The target is an addiction module antidote protein, with the sequence: MTNVKTSRFDVAEYLTDETLINAYLNEALSDGSPSDFIQALNDVARAKGMNELAEKTGIRRESLYKTLQSEKPRFDTMLKIIDGMGLQVTLTPKASHEPLAEA

The starting binder is a nanobody (VHH), with the sequence: EVQLVESGGGLVQPGRSLTLSCAASGFTFSMRQSGWYRQAPGKQRELVAAITGVVTKYIDSVRGRFTISRDNAKNSIYLQMNSLRPEDTALYYCAREPDRSSSPTAELYWGQGTQVTVSS

The predicted pose of the binder on its target:
């Protein structure tokens, strides 16, 4: 059986506007695994430029690559990377189906 | 086990529309690169449209006519093909990248294909 191989498109080449970047990252958070989110951040970092991200975060470029290829990156480093991309993290309560309850 | 099953192909007249569907089992499409490729007899398989999360890509010859979409609830991707032309005639394959590969040449998972023929 002959395997067919084709070039895959690099999503980083298409992450060209901030609305799309934000949607891409949030879908990875909501519908992907933690590893999917780390990969999505790597894609966005490559789209924005690793050198520029390194300048904005104060993190050496080599450390950025290592972090974004890690299965278990440090959370504080991830937050610095997100901030350097011009994004902020907010936490929103999950949708609730429960009736109104007063504590 | 990863499986991809395409459907929706057929014989249509130029200018008409078709919707291709691809159902997956053994994985989700959500954040993995997936897409539609096509292959005419004697030619290499070429990308038509791809989707990763909400990011889509189209080759120039189909831009504006074809739309790729994903339905996570049905674990499926679709290709809406409008304004079909004879040059769109090909065997259309659903494909998805493997999990967690940094290899630039990693093999895609493929379906068996569904034939689209555009002829008067």

The site has two parts: an extended target loop running from V4 to F9, and a largely helical surface where V11, Y14, L20, A23 and Y24 form a hydrophobic patch beside the acidic E27, D31 and D36. In the starting binder, CDR2 covers the patch, CDR1 reaches the acidic residues and target F9, and CDR3 pairs with target R8. Numbering is sequential along each chain and follows no antibody scheme. All structures and binding effects are computed, not measured. Each trial is compared with the template, the best design up to that point.

Trial 1 makes the Q33E edit in CDR1, which does not alter the binder's predicted affinity. Glutamine and glutamate both lie against target F9 and hydrogen-bond to its backbone. Their shapes are nearly identical, and the added charge appears tolerable in this setting. The starting design remains the template.

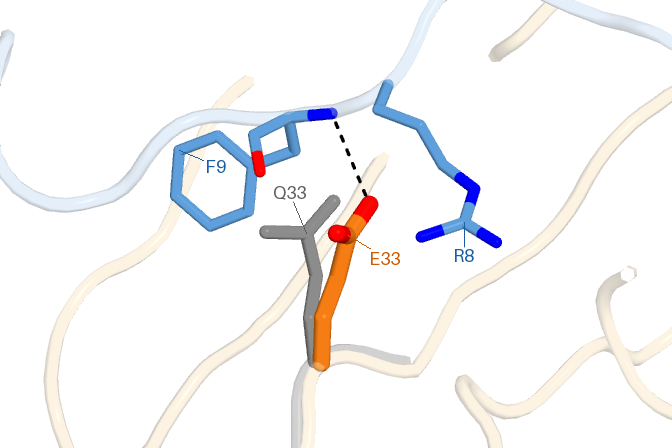
Q33E is shown beside target R8 and F9, with the old side chain in gray, the new one in orange and target residues in blue. Dashes in these pictures mark polar contacts in a single prediction; the discussion ignores those that don't recur across predictions.

In trial 2, following R100Y+E107W in CDR3, the target is expected to be bound about as well as by the template. Binder R100 hydrogen-bonds to target Q39, whereas tyrosine rests against it, apparently an even exchange. Neither residue at binder position 107 holds a lasting contact. The edits are dropped.

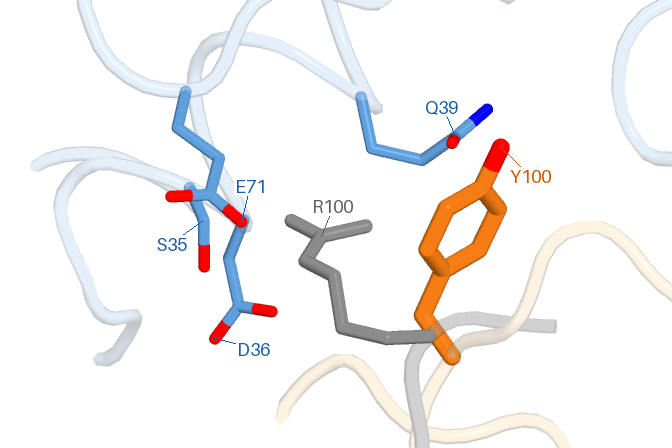
R100Y is shown with target S35, D36, Q39 and E71.

In trial 3, predicted binding after G53A in CDR2 is reduced. The glycine only grazes target Y24 and E27, and the alanine variant cannot be placed reliably on the target. An added methyl group can crowd a neighbor or restrict a turn, but no contacts are available to establish a cause. Glycine stays in the template.

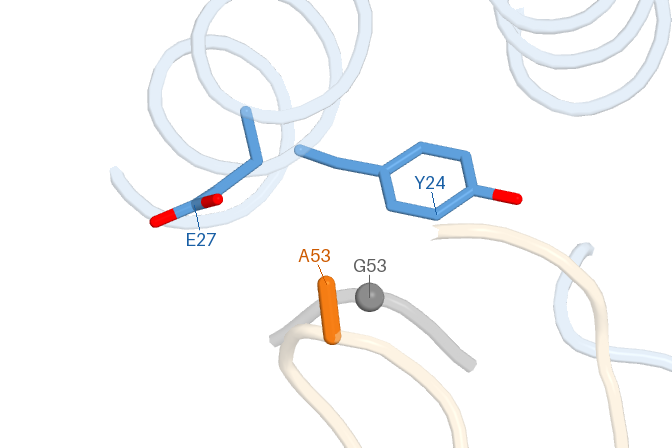
G53A is shown with target Y24 and E27.

Trial 4 introduces V54I+E107Q, which leaves predicted affinity about the same. In CDR2, isoleucine covers target L20, A23 and Y24 as valine does, and touches target E27 where valine makes a backbone hydrogen bond. Binder Q107 stays clear of the target. Binder S30 gains a hydrogen bond to target D36 and binder T52 meets target V11, without net benefit, so neither edit is kept.

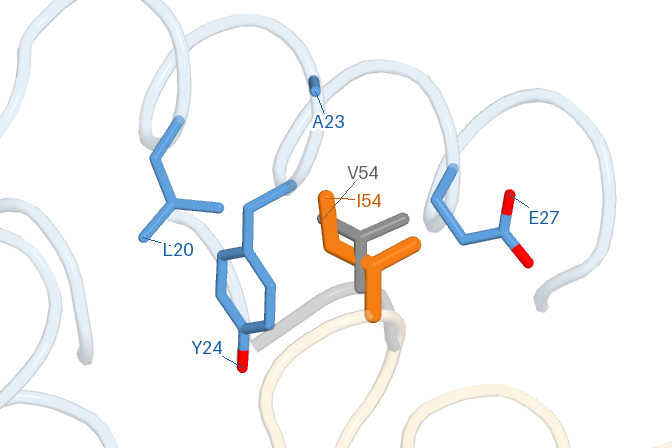
V54I is shown with target L20, A23, Y24 and E27.

In trial 5, following L108E in CDR3, the target is expected to be bound better than by the template. Leucine scarcely reaches target T6, while glutamate lies against target K5 and T6 and hydrogen-bonds to the T6 backbone. A polar side chain plausibly suits this loop and its available backbone groups. Elsewhere, binder T52 meets target V11 and binder R100 forms a salt bridge with target D36, so the gain may be partly indirect. L108E enters the template.

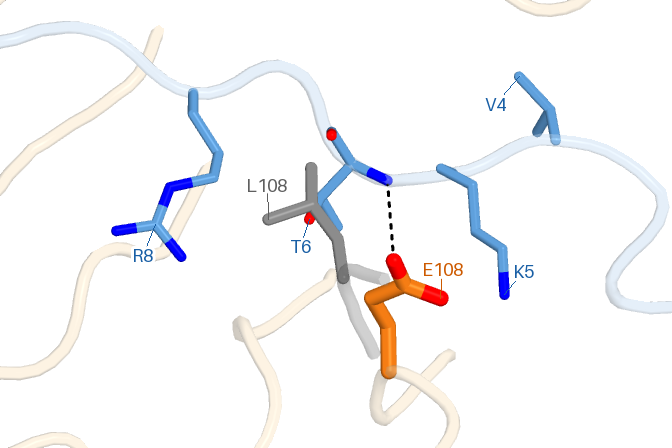
L108E is shown with target V4, K5, T6 and R8.

In trial 6, modelled binding after V55L+E107L is reduced. Binder V55 in CDR2 nestles among target F9, V11, Y14 and Y24, while binder E107 has no stable partner. The variant yields no dependable pose. Leucine may fit the cluster less well than the compact valine, although the two edits are not separated. Both are discarded.

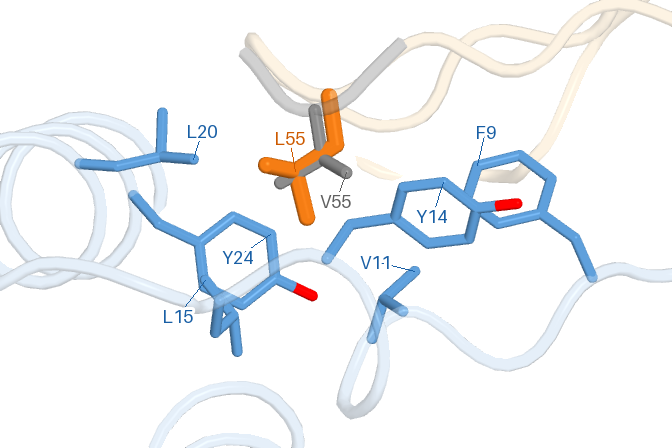
V55L is shown with target F9, V11, Y14, L15, L20 and Y24.

Trial 7 makes the E107D edit, which does not change computed affinity appreciably. It shortens a CDR3 side chain while preserving its charge. Neither form engages the target consistently, which fits the neutral result, and the template keeps E107.

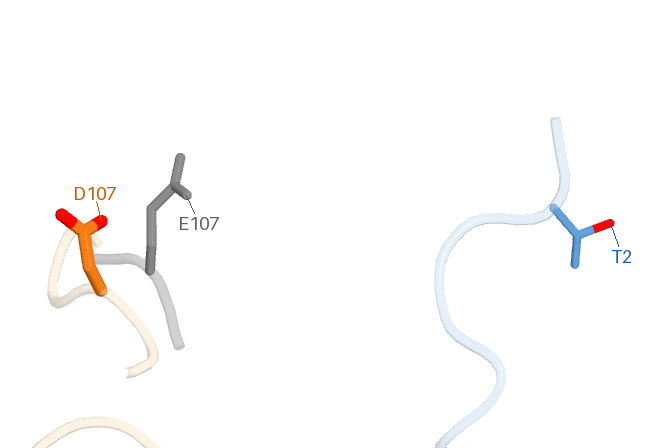
E107D is shown with target T2.

In trial 8, following T52I+A106V, the target is predicted to be bound better than by the template. In CDR2, threonine touches only target V11, whereas isoleucine spans target R8, F9 and V11. In CDR3, alanine brushes target K5 and valine makes no persistent contact. Broader nonpolar packing at position 52 is a likely contributor, but neither edit is tested alone. The gain comes even though binder R32 approaches the like-charged target R8, binder Y37 and L47 lose target S7, and binder N72 loses target D31. Both edits join L108E in the template.

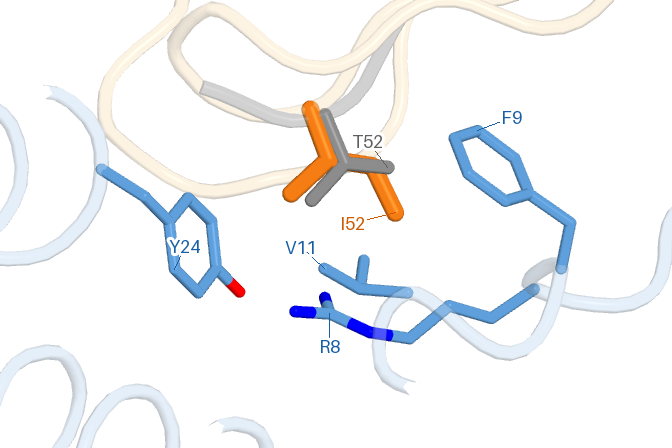
T52I is shown with target R8, F9, V11 and Y24.

In trial 9, predicted binding after Q33E, now made on the updated template, is reduced. Glutamine hydrogen-bonds to the backbone of target S7 and F9, while glutamate bonds to that of R8 and F9. Binder E108 gains a hydrogen bond to the target T6 backbone, but binder E97 loses its salt bridge with target R8. Glutamate lacks glutamine's side-chain donor and may also compete with E97. No such losses accompany the same edit in trial 1, which may explain the difference. Q33 is retained.

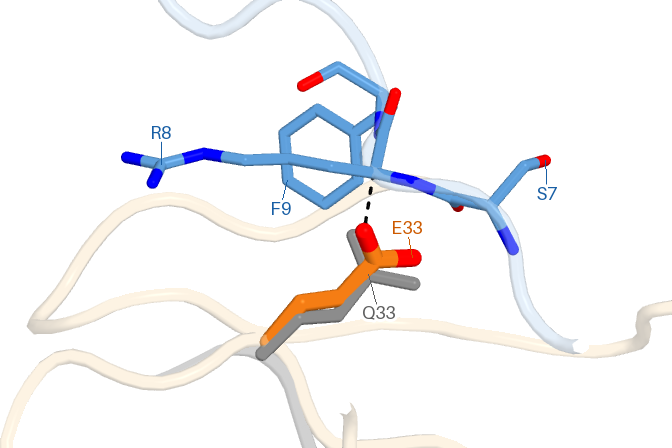
Q33E is shown with target S7, R8 and F9.

Trial 10 introduces M31N+V55D, which greatly decreases predicted affinity. Binder M31 in CDR1 stretches across target Y24, E27, A28 and D36, and binder V55 sits among target F9, V11, Y14, L20 and Y24. The variant's placement is too uncertain to assign contacts. Burying aspartate in a hydrophobic cluster is probably costly, and asparagine offers less packing surface than methionine, but their shares of the loss are unknown. Neither is kept.

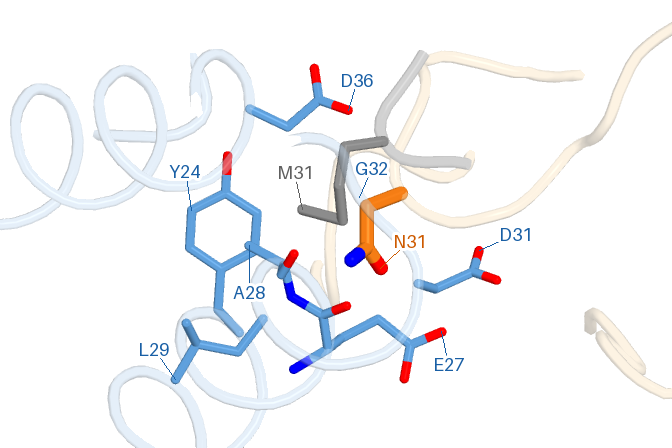
M31N is shown with the variant laid onto the earlier design's pose, near target Y24, E27, A28, D31 and D36.

In trial 11, following V55I, the target is expected to be bound less well than by the template. Isoleucine retains all of valine's neighbors and adds target L15, so the contacts alone do not explain the decline. Taken with the leucine variant of trial 6, the result suggests a space with little room beyond valine. V55 stays.

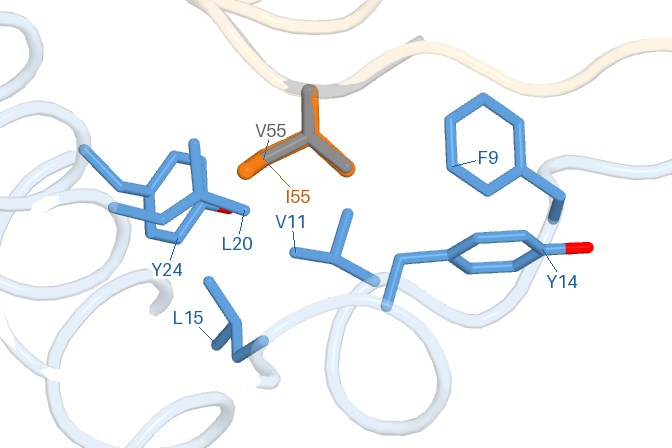
V55I is shown with target F9, V11, Y14, L15, L20 and Y24.

In trial 12, computed binding after I52L+V54T in CDR2 is sharply reduced. Leucine keeps target V11 but gives up R8 and F9. Threonine still touches target A23 and E27, but trades packing against Y24 for a hydrogen bond to its backbone. New contacts from binder S30 to target E27, and from binder Y37 and L47 to target S7, do not compensate. Poorer coverage of the aromatic residues is a plausible cause, and either edit could be responsible. The template is unchanged.

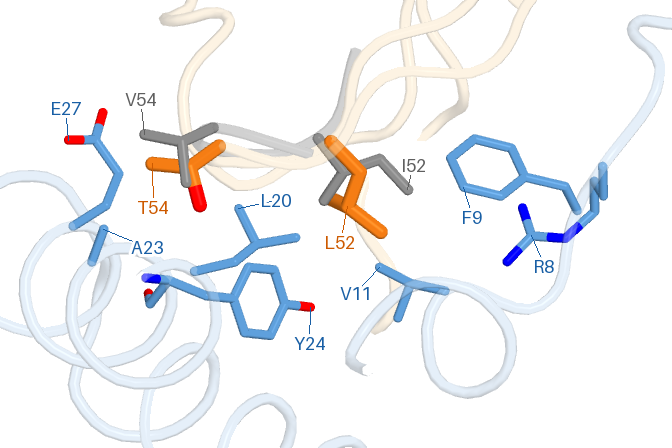
I52L+V54T is shown with target R8, F9, V11, A23, Y24 and E27.

Trial 13 introduces G53A+P98K, which increases predicted affinity. Where glycine only skims target E27, alanine sits against both Y24 and E27, and binder V54 shifts from target E27 to L20. Position 98 in CDR3 holds no lasting contact before or after. However, binder S101 and S103 gain backbone hydrogen bonds to target R8, which no longer lies close to binder R32 or I52. Removing proline may free CDR3 to settle along the target loop. Since G53A alone is unfavorable in trial 3, its effect seems to depend on P98K or the edits adopted since, or P98K may outweigh it. Both enter the template.

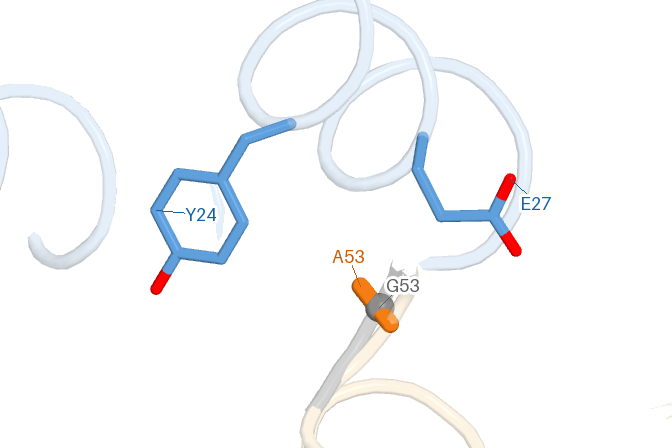
G53A is shown beside target Y24 and E27.

In trial 14, following E107D+E108L, the target is predicted to be bound about as well as by the template. Binder E107 now has a salt bridge with target K5, which the shorter aspartate loses. Leucine at 108 touches target T6 without glutamate's hydrogen bond. Binder Q33 also loses its bond to target S7, and binder W110 its packing against target T6. The contacts do not explain why these losses are tolerated, but the advantage of glutamate in trial 5 may depend on context. The edits are not adopted.

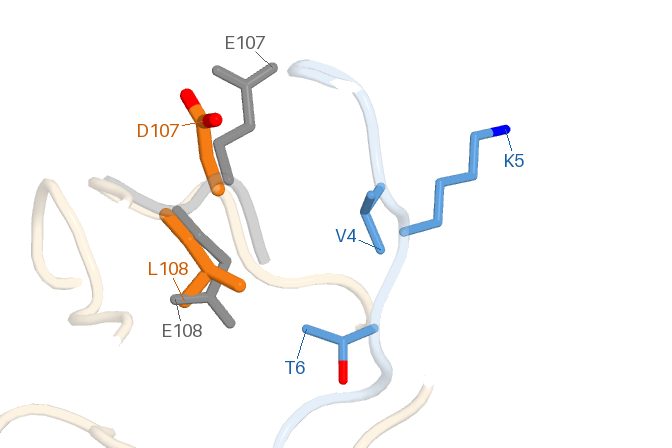
E107D+E108L is shown with target V4, K5 and T6.

In trial 15, modelled binding after S101A in CDR3 is essentially unchanged. The backbone hydrogen bonds from binder positions 101 and 103 to target R8 disappear, as do the contacts of binder R100 with target D36 and Q39. These polar interactions may contribute little on balance, perhaps because water can replace them. The template keeps S101.

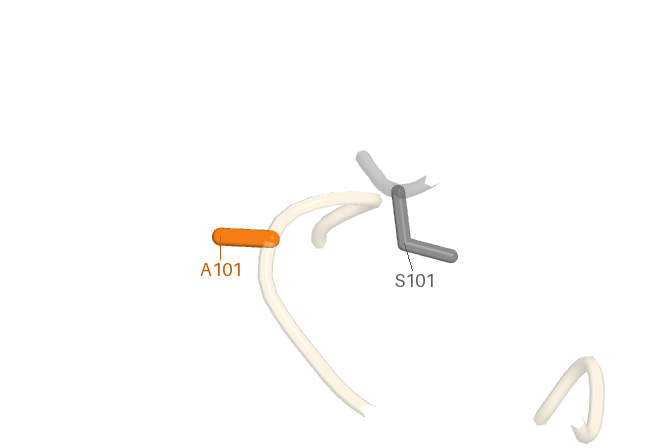
S101A is shown with the old binder laid onto the new pose and no target residue near enough to draw.

Trial 16 introduces S30M+I52R, which greatly lowers predicted affinity. In CDR1, serine's hydrogen bond to the target D31 backbone gives way to methionine lying against target D31 and G32. Arginine at 52 still touches target F9 and V11, and adds a hydrogen bond to target Y24 and a salt bridge with target D43. Meanwhile, binder V55, R70 and N72 lose their links to target L20, D31 and E27, respectively. A long, charged residue in the hydrophobic patch may cost more than its new bonds return, though S30M could share the blame. Both are discarded.

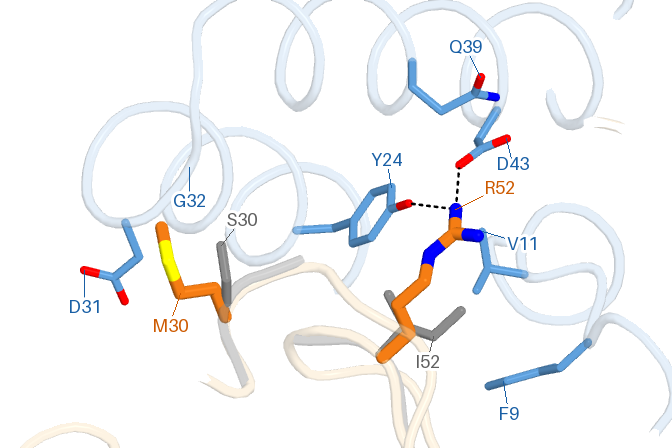
S30M+I52R is shown with target F9, V11, Y24, D31, G32 and D43.

In trial 17, following T56I+S103E, the target is expected to be bound about as well as by the template. Either residue at CDR2 position 56 only brushes target F9 and Y14, so the added hydrophobic surface seems to go unused. In CDR3, glutamate loses serine's backbone hydrogen bond to target R8. Binder T105 gains contact with target K5, while binder V55 loses target L20. Neither edit is kept.

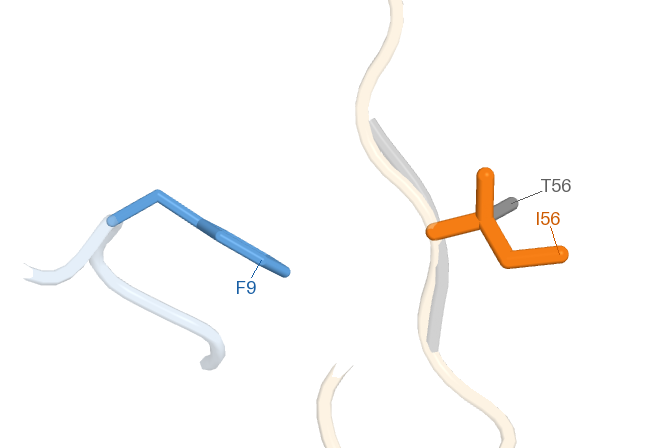
T56I is shown with target F9.

The best design overall comes from trial 13 and carries T52I+G53A+P98K+A106V+L108E. Its predicted binding is far better than that of the starting design, and its interface is modelled with moderate confidence. Its sequence is: EVQLVESGGGLVQPGRSLTLSCAASGFTFSMRQSGWYRQAPGKQRELVAAIIAVVTKYIDSVRGRFTISRDNAKNSIYLQMNSLRPEDTALYYCAREKDRSSSPTVEEYWGQGTQVTVSS

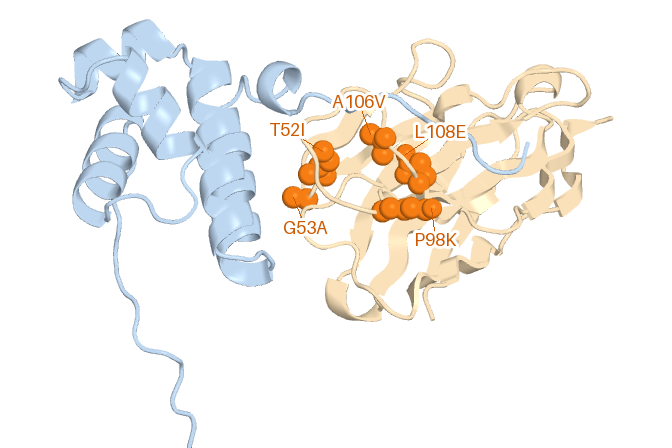
The whole final complex is shown with the target in pale blue, the binder in pale orange and the side chains that differ from the start as orange spheres.

Against this target, the predictions favor a closely fitted, nonpolar CDR2. Binder I52 covers target F9 and V11, binder A53 and V54 lie against the helix around target Y24, and binder V55 fills the cluster between them, with binder M31 extending the coverage from CDR1. Alanine at 53 is supported only alongside P98K and the earlier edits.

Around this core, the predictions favor polar partners: a neutral glutamine at binder position 33 for the target loop's backbone, binder E97 for target R8, and binder S30, R70 and N72 for target E27 and D31. The roles of E97, R70 and N72 rest on contacts alone. CDR3 runs along the target loop, where glutamate at 108 helps in one setting, while positions 100, 101, 103 and 107 tolerate some substitution.

The predictions chiefly disfavor disturbing the core. Even slightly more bulk at binder position 55 is unfavorable, and the largest predicted losses all come from paired edits that put a charged or polar side chain at position 52, 54 or 55. At these positions, nonpolar shape appears to matter more than an extra hydrogen bond or salt bridge.